The target, a nucleotidyltransferase domain-containing protein from Cytophagia: MIYKMVHRNTIFKQVRNVVHSFDPQARIILFGSRARGDHRQDSDWDFMVLTEKEFDWKQESDFRNKVYYDIELKTDAVIYATIENQKNWEIYKNADPFYINIAKEGVEI

The starting design, a 73-residue minibinder: MVSEEEKEFLLEGFLRHLEKMVEFLEDWYNSIEESGVDDEVKEENLERFYKQEKQNIMAQGYELELLIKVLKQ

Backbone model:
């Protein structure tokens, strides 16, 4: 546990770099066990990326590949990053139990 | 141009993402099903979930199509 803060900040920087290459104004929310603090050392890093840009399956695929090549291959981190429209987030965070939990427990980075 | 080692990395990345996507969708589904909201709200949330699940499956199909082209080089 002694390296948790250093590893966390390193992962955040790398995630910001990839996300902001897609959308410099995108917001990023860490969720799941690492946001709650009940994670194991080998737990995944779950991020929700909020963008006002339109995106399609191809752009989502390109984004995932950048996460894999730029971050996962270079670290031991397993990262799942999902892209959501900002307007959908504003609705679902008040209506969908899954999104409500992310809004309650997530850490904006 | 793409080495056999790079093909293996791409395949592993695809399979890992598929596994994570399934886990994400399962957690989302369970959050809705296990919620205490009334049936009408639950049905509305599930309709949205199934629509997104279909879109995610289509995205994985597109990803696989691209991967097959690379693996056949």
């Amino acid at each position: 546990m002694i390296y948790k803060m250093v590893h966390r900040n390193t992962i955040f920087k790398q995630v910001r770099n990839v996300v902001h290459s897609f959308d410099p104004q995108a917001r990023i929310i860490l969720f799941g066990s690492r946001a709650r603090g009940d994670h194991r050392q080998d737990s995944d890093w779950d991020f929700m990326v909020l963008t006002e840009k339109e995106f399609d399956w191809k752009q989502e695929s390109d984004f995932r590949n950048k996460v894999y090549y730029d971050i996962e291959l270079k670290t031991d981190a397993v990262i799942y990053a999902t892209i959501e429209n900002q307007k959908n987030w504003e609705i679902y965070k008040n209506a969908d139990p899954f999104y409500i939990n992310i809004a309650k427990e997530g850490v904006e980075i | 141009m793409v080495s056999e080692e790079e093909k293996e990395f791409l395949l592993e990345g695809f399979l890992r993402h598929l596994e994570k996507m399934v886990e994400f969708l399962e957690d989302w589904y369970n959050s809705i099903e296990e919620s205490g909201v009334d049936d009408e709200v639950k049905e509305e949330n599930l309709e949205r979930f199934y629509k997104q699940e279909k879109q995610n499956i289509m995205a994985q199909g597109y990803e696989l199509e691209l991967l097959i082209k690379v693996l056949k080089q």

The site spans a strand surface around target Tyr80, a patch running from Tyr92 to Tyr99, and a helix bearing Trp57, Arg64 and Tyr68. The binder's first helix lays Lys20 and Phe24 against the strands and Trp28 against the patch. Its second helix meets the patch through Asn45 and Arg48, and target Trp57 through Met58, Ala59 and Tyr62.

All structures and outcomes here come from computer prediction, not from experiment. Each variant is built on and compared with the reference, the best design so far, and its mutations carry forward only if it improves on that design.

Binding-wise, the Lys20→Tyr variant is predicted to be impaired. The lysine rests against target Tyr80 and forms a salt bridge with Asp44, which tyrosine cannot do. The lost charge may matter, but the variant has no reliable docked position in which to check.

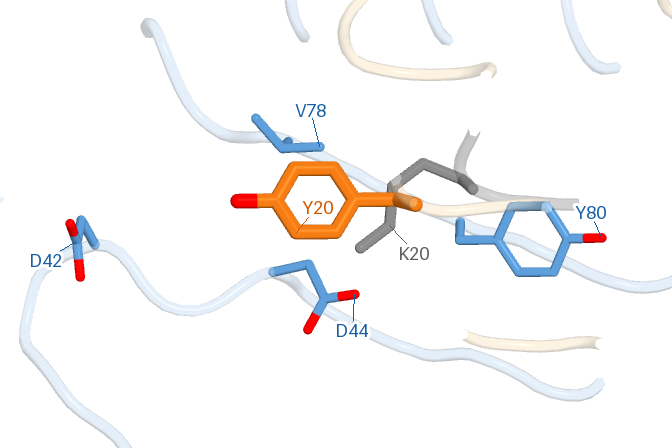
Lys20→Tyr near target Asp44, Val78 and Tyr80, with the old side chain gray, the new one orange and target residues blue. Dashes in these pictures mark polar contacts in a single prediction; a bond that most other predictions lack is treated as absent in the text.

The Val41→Tyr/Arg48→Ile variant is predicted to leave this binder far less able to bind the target. In the second helix, Val41 only grazes target Ala95, whereas Arg48 lies on target Tyr92 and pairs with Asp96. Losing the arginine is a plausible cause, though the mutations are not separated and the variant's placement is uncertain.

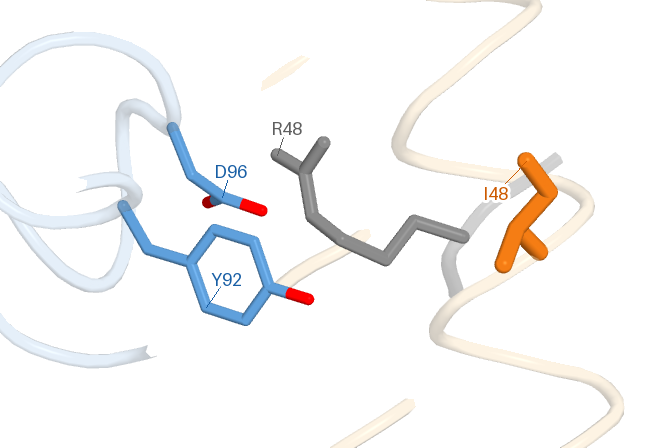
Arg48→Ile beside target Tyr92 and Asp96, with the variant overlaid on the earlier design's pose.

With Asn45→Leu, the binder is expected to bind much more tightly. Asparagine hydrogen-bonds to the backbone of target Ala95; leucine gives that up and nestles against Tyr92, Ala95 and Asp96, suggesting that this spot prefers nonpolar packing. Binder Arg48 also switches its salt bridge from target Asp96 to Glu84 and gains a hydrogen bond to Tyr99, while binder Glu63 loses its pairing with target Arg64. This variant becomes the reference.

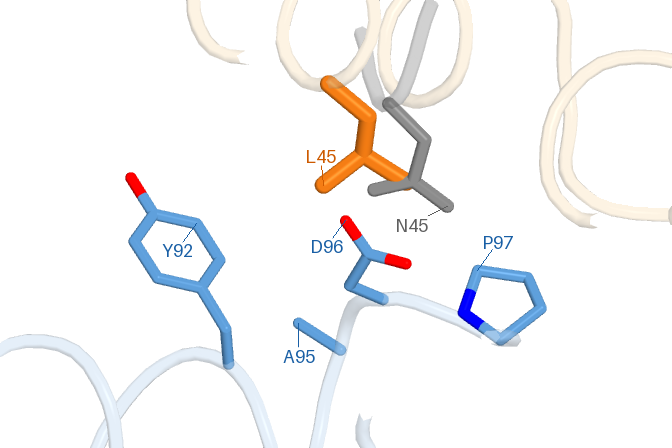
Asn45→Leu among target Tyr92, Ala95, Asp96 and Pro97.

In terms of predicted binding, the Asp27→Asn variant is essentially unchanged. Either side chain merely brushes target Phe98 from the first helix, so the charge here seems unimportant.

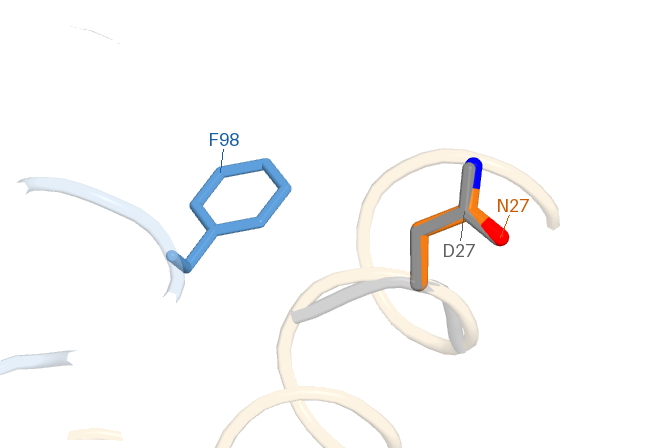
Asp27→Asn next to target Phe98.

The Phe9→Ala/Asn56→Lys variant is modelled as better able to bind the target. Position 9 gives up contact with target Leu73 but keeps its backbone hydrogen bond to Tyr68. In the second helix, where Asn56 hardly reaches the target, the longer, positive lysine forms a salt bridge with Glu60 and a hydrogen bond to Thr82. Those bonds could explain the gain, but neither mutation is tested alone. Both enter the reference.

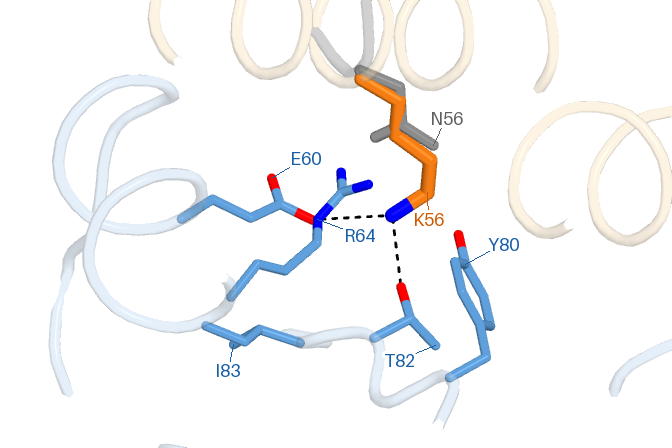
Asn56→Lys with target Glu60, Arg64, Tyr80 and Thr82.

With Ser31→Asp/Ala59→Ser, the binder is expected to bind about as tightly. Asp31 stays against target Pro97 and Phe98 and adds a hydrogen bond to Asn101, while Ser59 bonds to target Arg64 and the Trp57 backbone. New hydrogen bonds need not pay, perhaps because polar groups must shed water to make them.

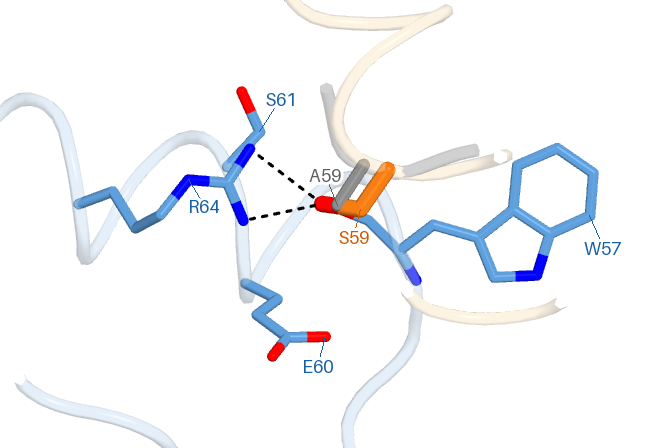
Ala59→Ser near target Trp57, Glu60, Ser61 and Arg64.

Binding-wise, the Gly13→Ser/Met58→Phe variant is computed to be about the same. Serine adds contact with target Tyr68, but binder Ala9 loses its backbone bond to that residue, a possible trade-off. Phenylalanine simply takes over methionine's place on target Trp57.

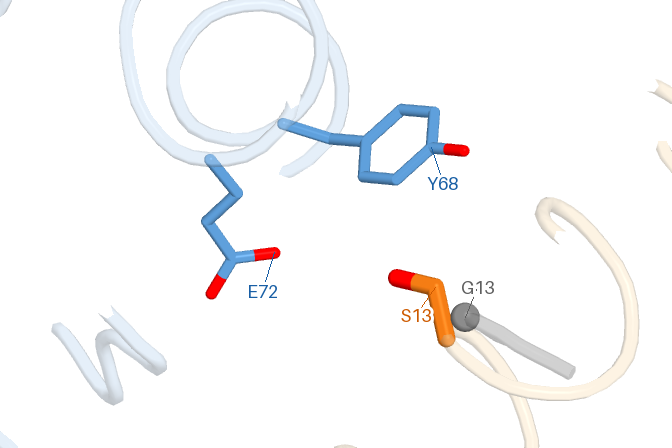
Gly13→Ser beside target Tyr68 and Glu72.

The Trp28→Ile/Met58→Asn variant is predicted to leave the binder far less able to bind. Tryptophan hydrogen-bonds to target Asp96 and covers Phe98 and Tyr99; isoleucine, smaller and with no side-chain donor, retains only Phe98. Asn58 nearly loses touch with target Trp57, and binder Arg48 no longer bonds to target Tyr99. Poorer coverage of these aromatic surfaces probably hurts, although each mutation's share is unknown.

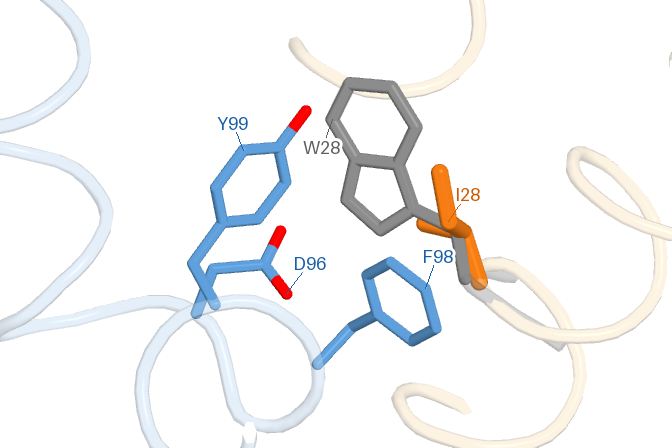
Trp28→Ile with target Asp96, Phe98 and Tyr99.

With Met58→Ile/Glu63→Lys, the binder is expected to hold on about as tightly. Position 58 loses steady contact with the target, and position 63 shifts from target Asn65 to Ser61. Binder Lys56 loses its salt bridge, while binder His17 gains a hydrogen bond to target Arg64. The contacts do not clearly explain why the losses and the charge reversal are tolerated.

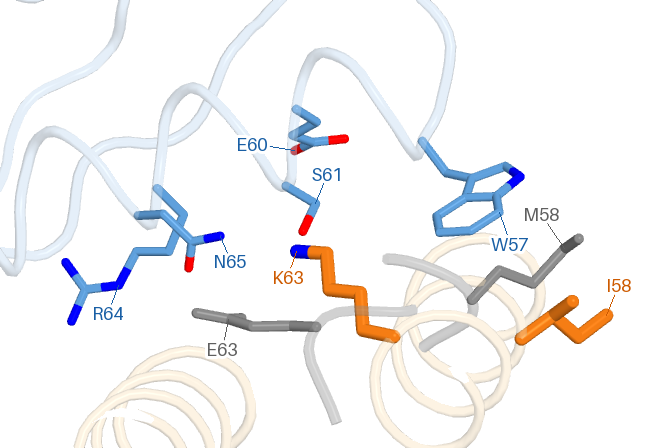
Met58→Ile/Glu63→Lys along target Trp57, Ser61, Arg64 and Asn65.

Predicted binding of the Arg48→Gly/Tyr62→Phe variant is impaired. Glycine forfeits arginine's salt bridge to target Glu84, its hydrogen bond to Tyr99 and most of its contact with Asn88 and Tyr92. Binder Phe62 keeps target Trp57 but lets go of Lys58 and Ser61. Both mutations thin the interface, so either may contribute.

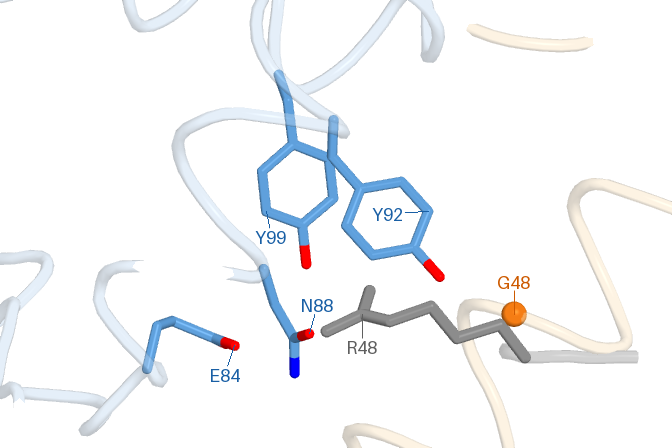
Arg48→Gly among target Glu84, Asn88, Tyr92 and Tyr99.

The Ala9→Lys variant is modelled as roughly just as able to bind the target. Lysine restores contact with target Leu73 to no evident benefit. The hydrogen bond to target Tyr68 uses the backbone, which may be why such different side chains serve.

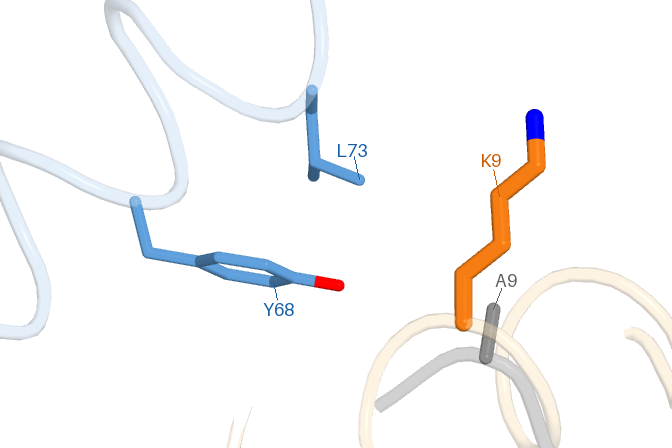
Ala9→Lys beside target Tyr68 and Leu73.

With Lys20→Leu/Arg48→Ile, the binder is expected to bind less tightly. Leu20 fits against target Asp44, Val78 and Tyr80 but cannot form the salt bridge. Ile48 keeps only target Tyr92, dropping the polar links to Glu84 and Tyr99. Nonpolar contact seems a poor substitute for a long, positive side chain at one or both positions.

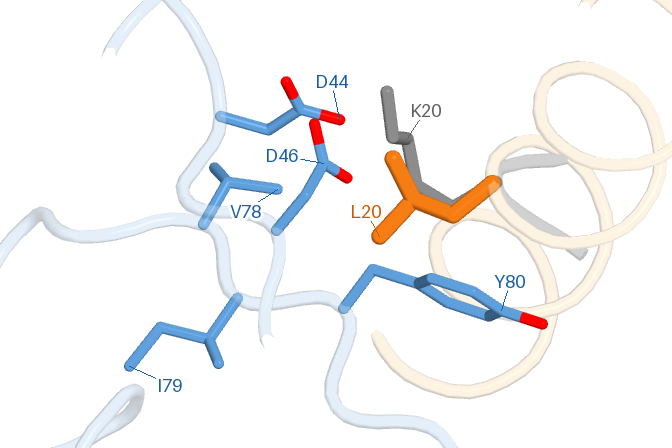
Lys20→Leu near target Asp44, Val78 and Tyr80.

Binding-wise, the Phe24→Tyr/Asp27→Thr variant is predicted to be little changed. Tyrosine touches target Phe31, Tyr80, Thr82 and Phe98 just as phenylalanine does, suggesting that the shared ring does the work. Threonine makes fuller contact with Phe98, without a net gain.

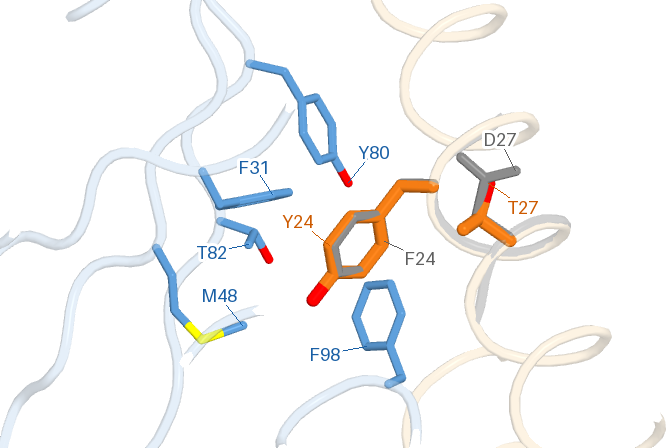
Phe24→Tyr/Asp27→Thr with target Phe31, Tyr80, Thr82 and Phe98.

The Leu10→Met/Phe24→Tyr variant is computed to leave the binder about as able to bind. The ring at position 24 again keeps its partners. Early in the first helix, methionine only skims target Tyr69 where leucine sits against it, so that contact appears dispensable.

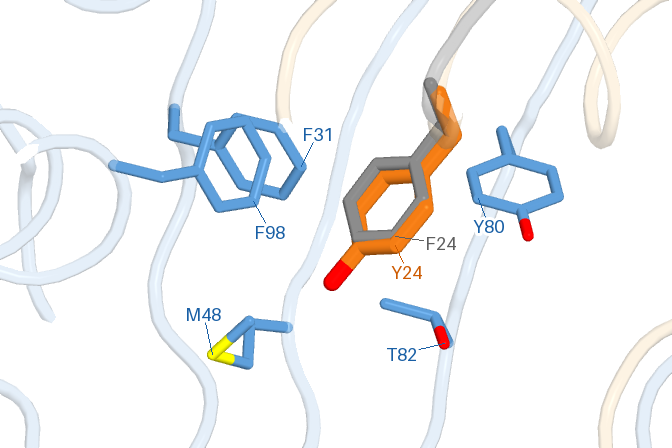
Phe24→Tyr among target Phe31, Tyr80, Thr82 and Phe98.

With Leu10→Ala/Ala59→Gln, the binder is expected to bind more tightly. Ala10 largely withdraws from target Tyr69, while Gln59 lies on target Trp57 and hydrogen-bonds to its backbone. Binder Gly13 gains a backbone bond to target Tyr68 and binder Glu63 meets target Ser61, though Lys56 loses its salt bridge. Ser59 made a Trp57 backbone bond too, in a variant that gained nothing, so the benefit may lie in how the helices settle. Both mutations join the reference.

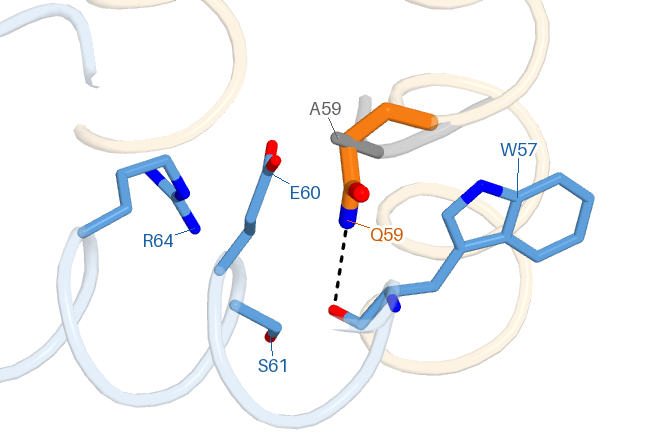
Ala59→Gln near target Trp57, Glu60, Ser61 and Arg64.

Modelled binding of the Ser35→Val/Glu63→Ser variant is severely impaired. In the binder's loop, valine touches target Pro97 as serine did. Glu63, which in this reference bonds to target Ser61 and pairs with Arg64, gives way to a serine bonded to Asn65. Binder Leu45 also slips off target Tyr92 and Ala95, and Gly13 loses its bond to target Tyr68. Since Lys63 was tolerated earlier, this wider disturbance may matter more than the missing negative charge.

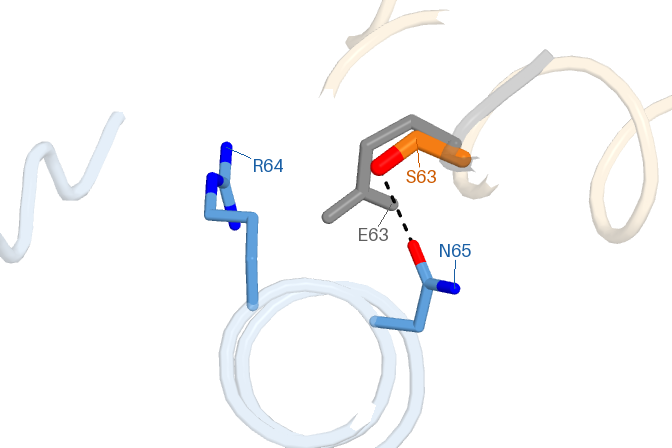
Glu63→Ser beside target Arg64 and Asn65, with the old binder overlaid on the new pose.

The Leu45→Lys variant is predicted to leave this binder far less able to bind the target. A charged side chain replaces the leucine seated against target Tyr92, Ala95 and Asp96, and the binder can no longer be placed with confidence. The result fits a preference for nonpolar packing here, despite the nearby aspartate.

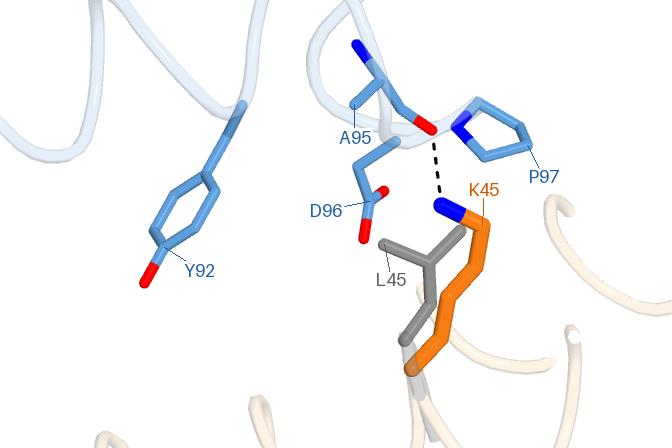
Leu45→Lys among target Tyr92, Ala95, Asp96 and Pro97.

The best design carries Phe9→Ala/Leu10→Ala/Asn45→Leu/Asn56→Lys/Ala59→Gln. Its interface is confidently modelled, and it is predicted to bind far better than the starting design.

Its sequence: MVSEEEKEAALEGFLRHLEKMVEFLEDWYNSIEESGVDDEVKEELLERFYKQEKQKIMQQGYELELLIKVLKQ

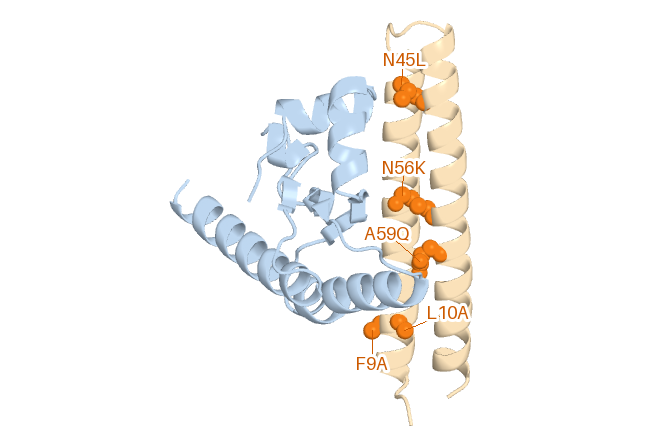
The whole final complex, with the target pale blue, the binder pale orange and side chains that differ from the start as orange spheres.

Above all, the predictions favor close coverage of the target patch from Tyr92 to Tyr99. A nonpolar leucine at binder position 45 has the clearest support, being the only gain traced to a single mutation. Paired mutations also argue for Trp28, with its broad ring and hydrogen-bond donor, and for Arg48, which reaches target Glu84 and Tyr99. Over target Tyr80, the favored binder keeps lysine at 20 and an aromatic ring at 24, either phenylalanine or tyrosine. Long polar side chains at 56 and 59 are favored in company with alanines at 9 and 10, while positions 9 and 27 accept some variety.

The predictions discourage asparagine or lysine at 45 and uncharged replacements at 20 and 48. They also warn against shrinking Trp28 together with Met58, and against combining valine at 35 with serine at 63. Extra contacts at the rim of the site often bring no predicted gain, so preserving the central packing comes first.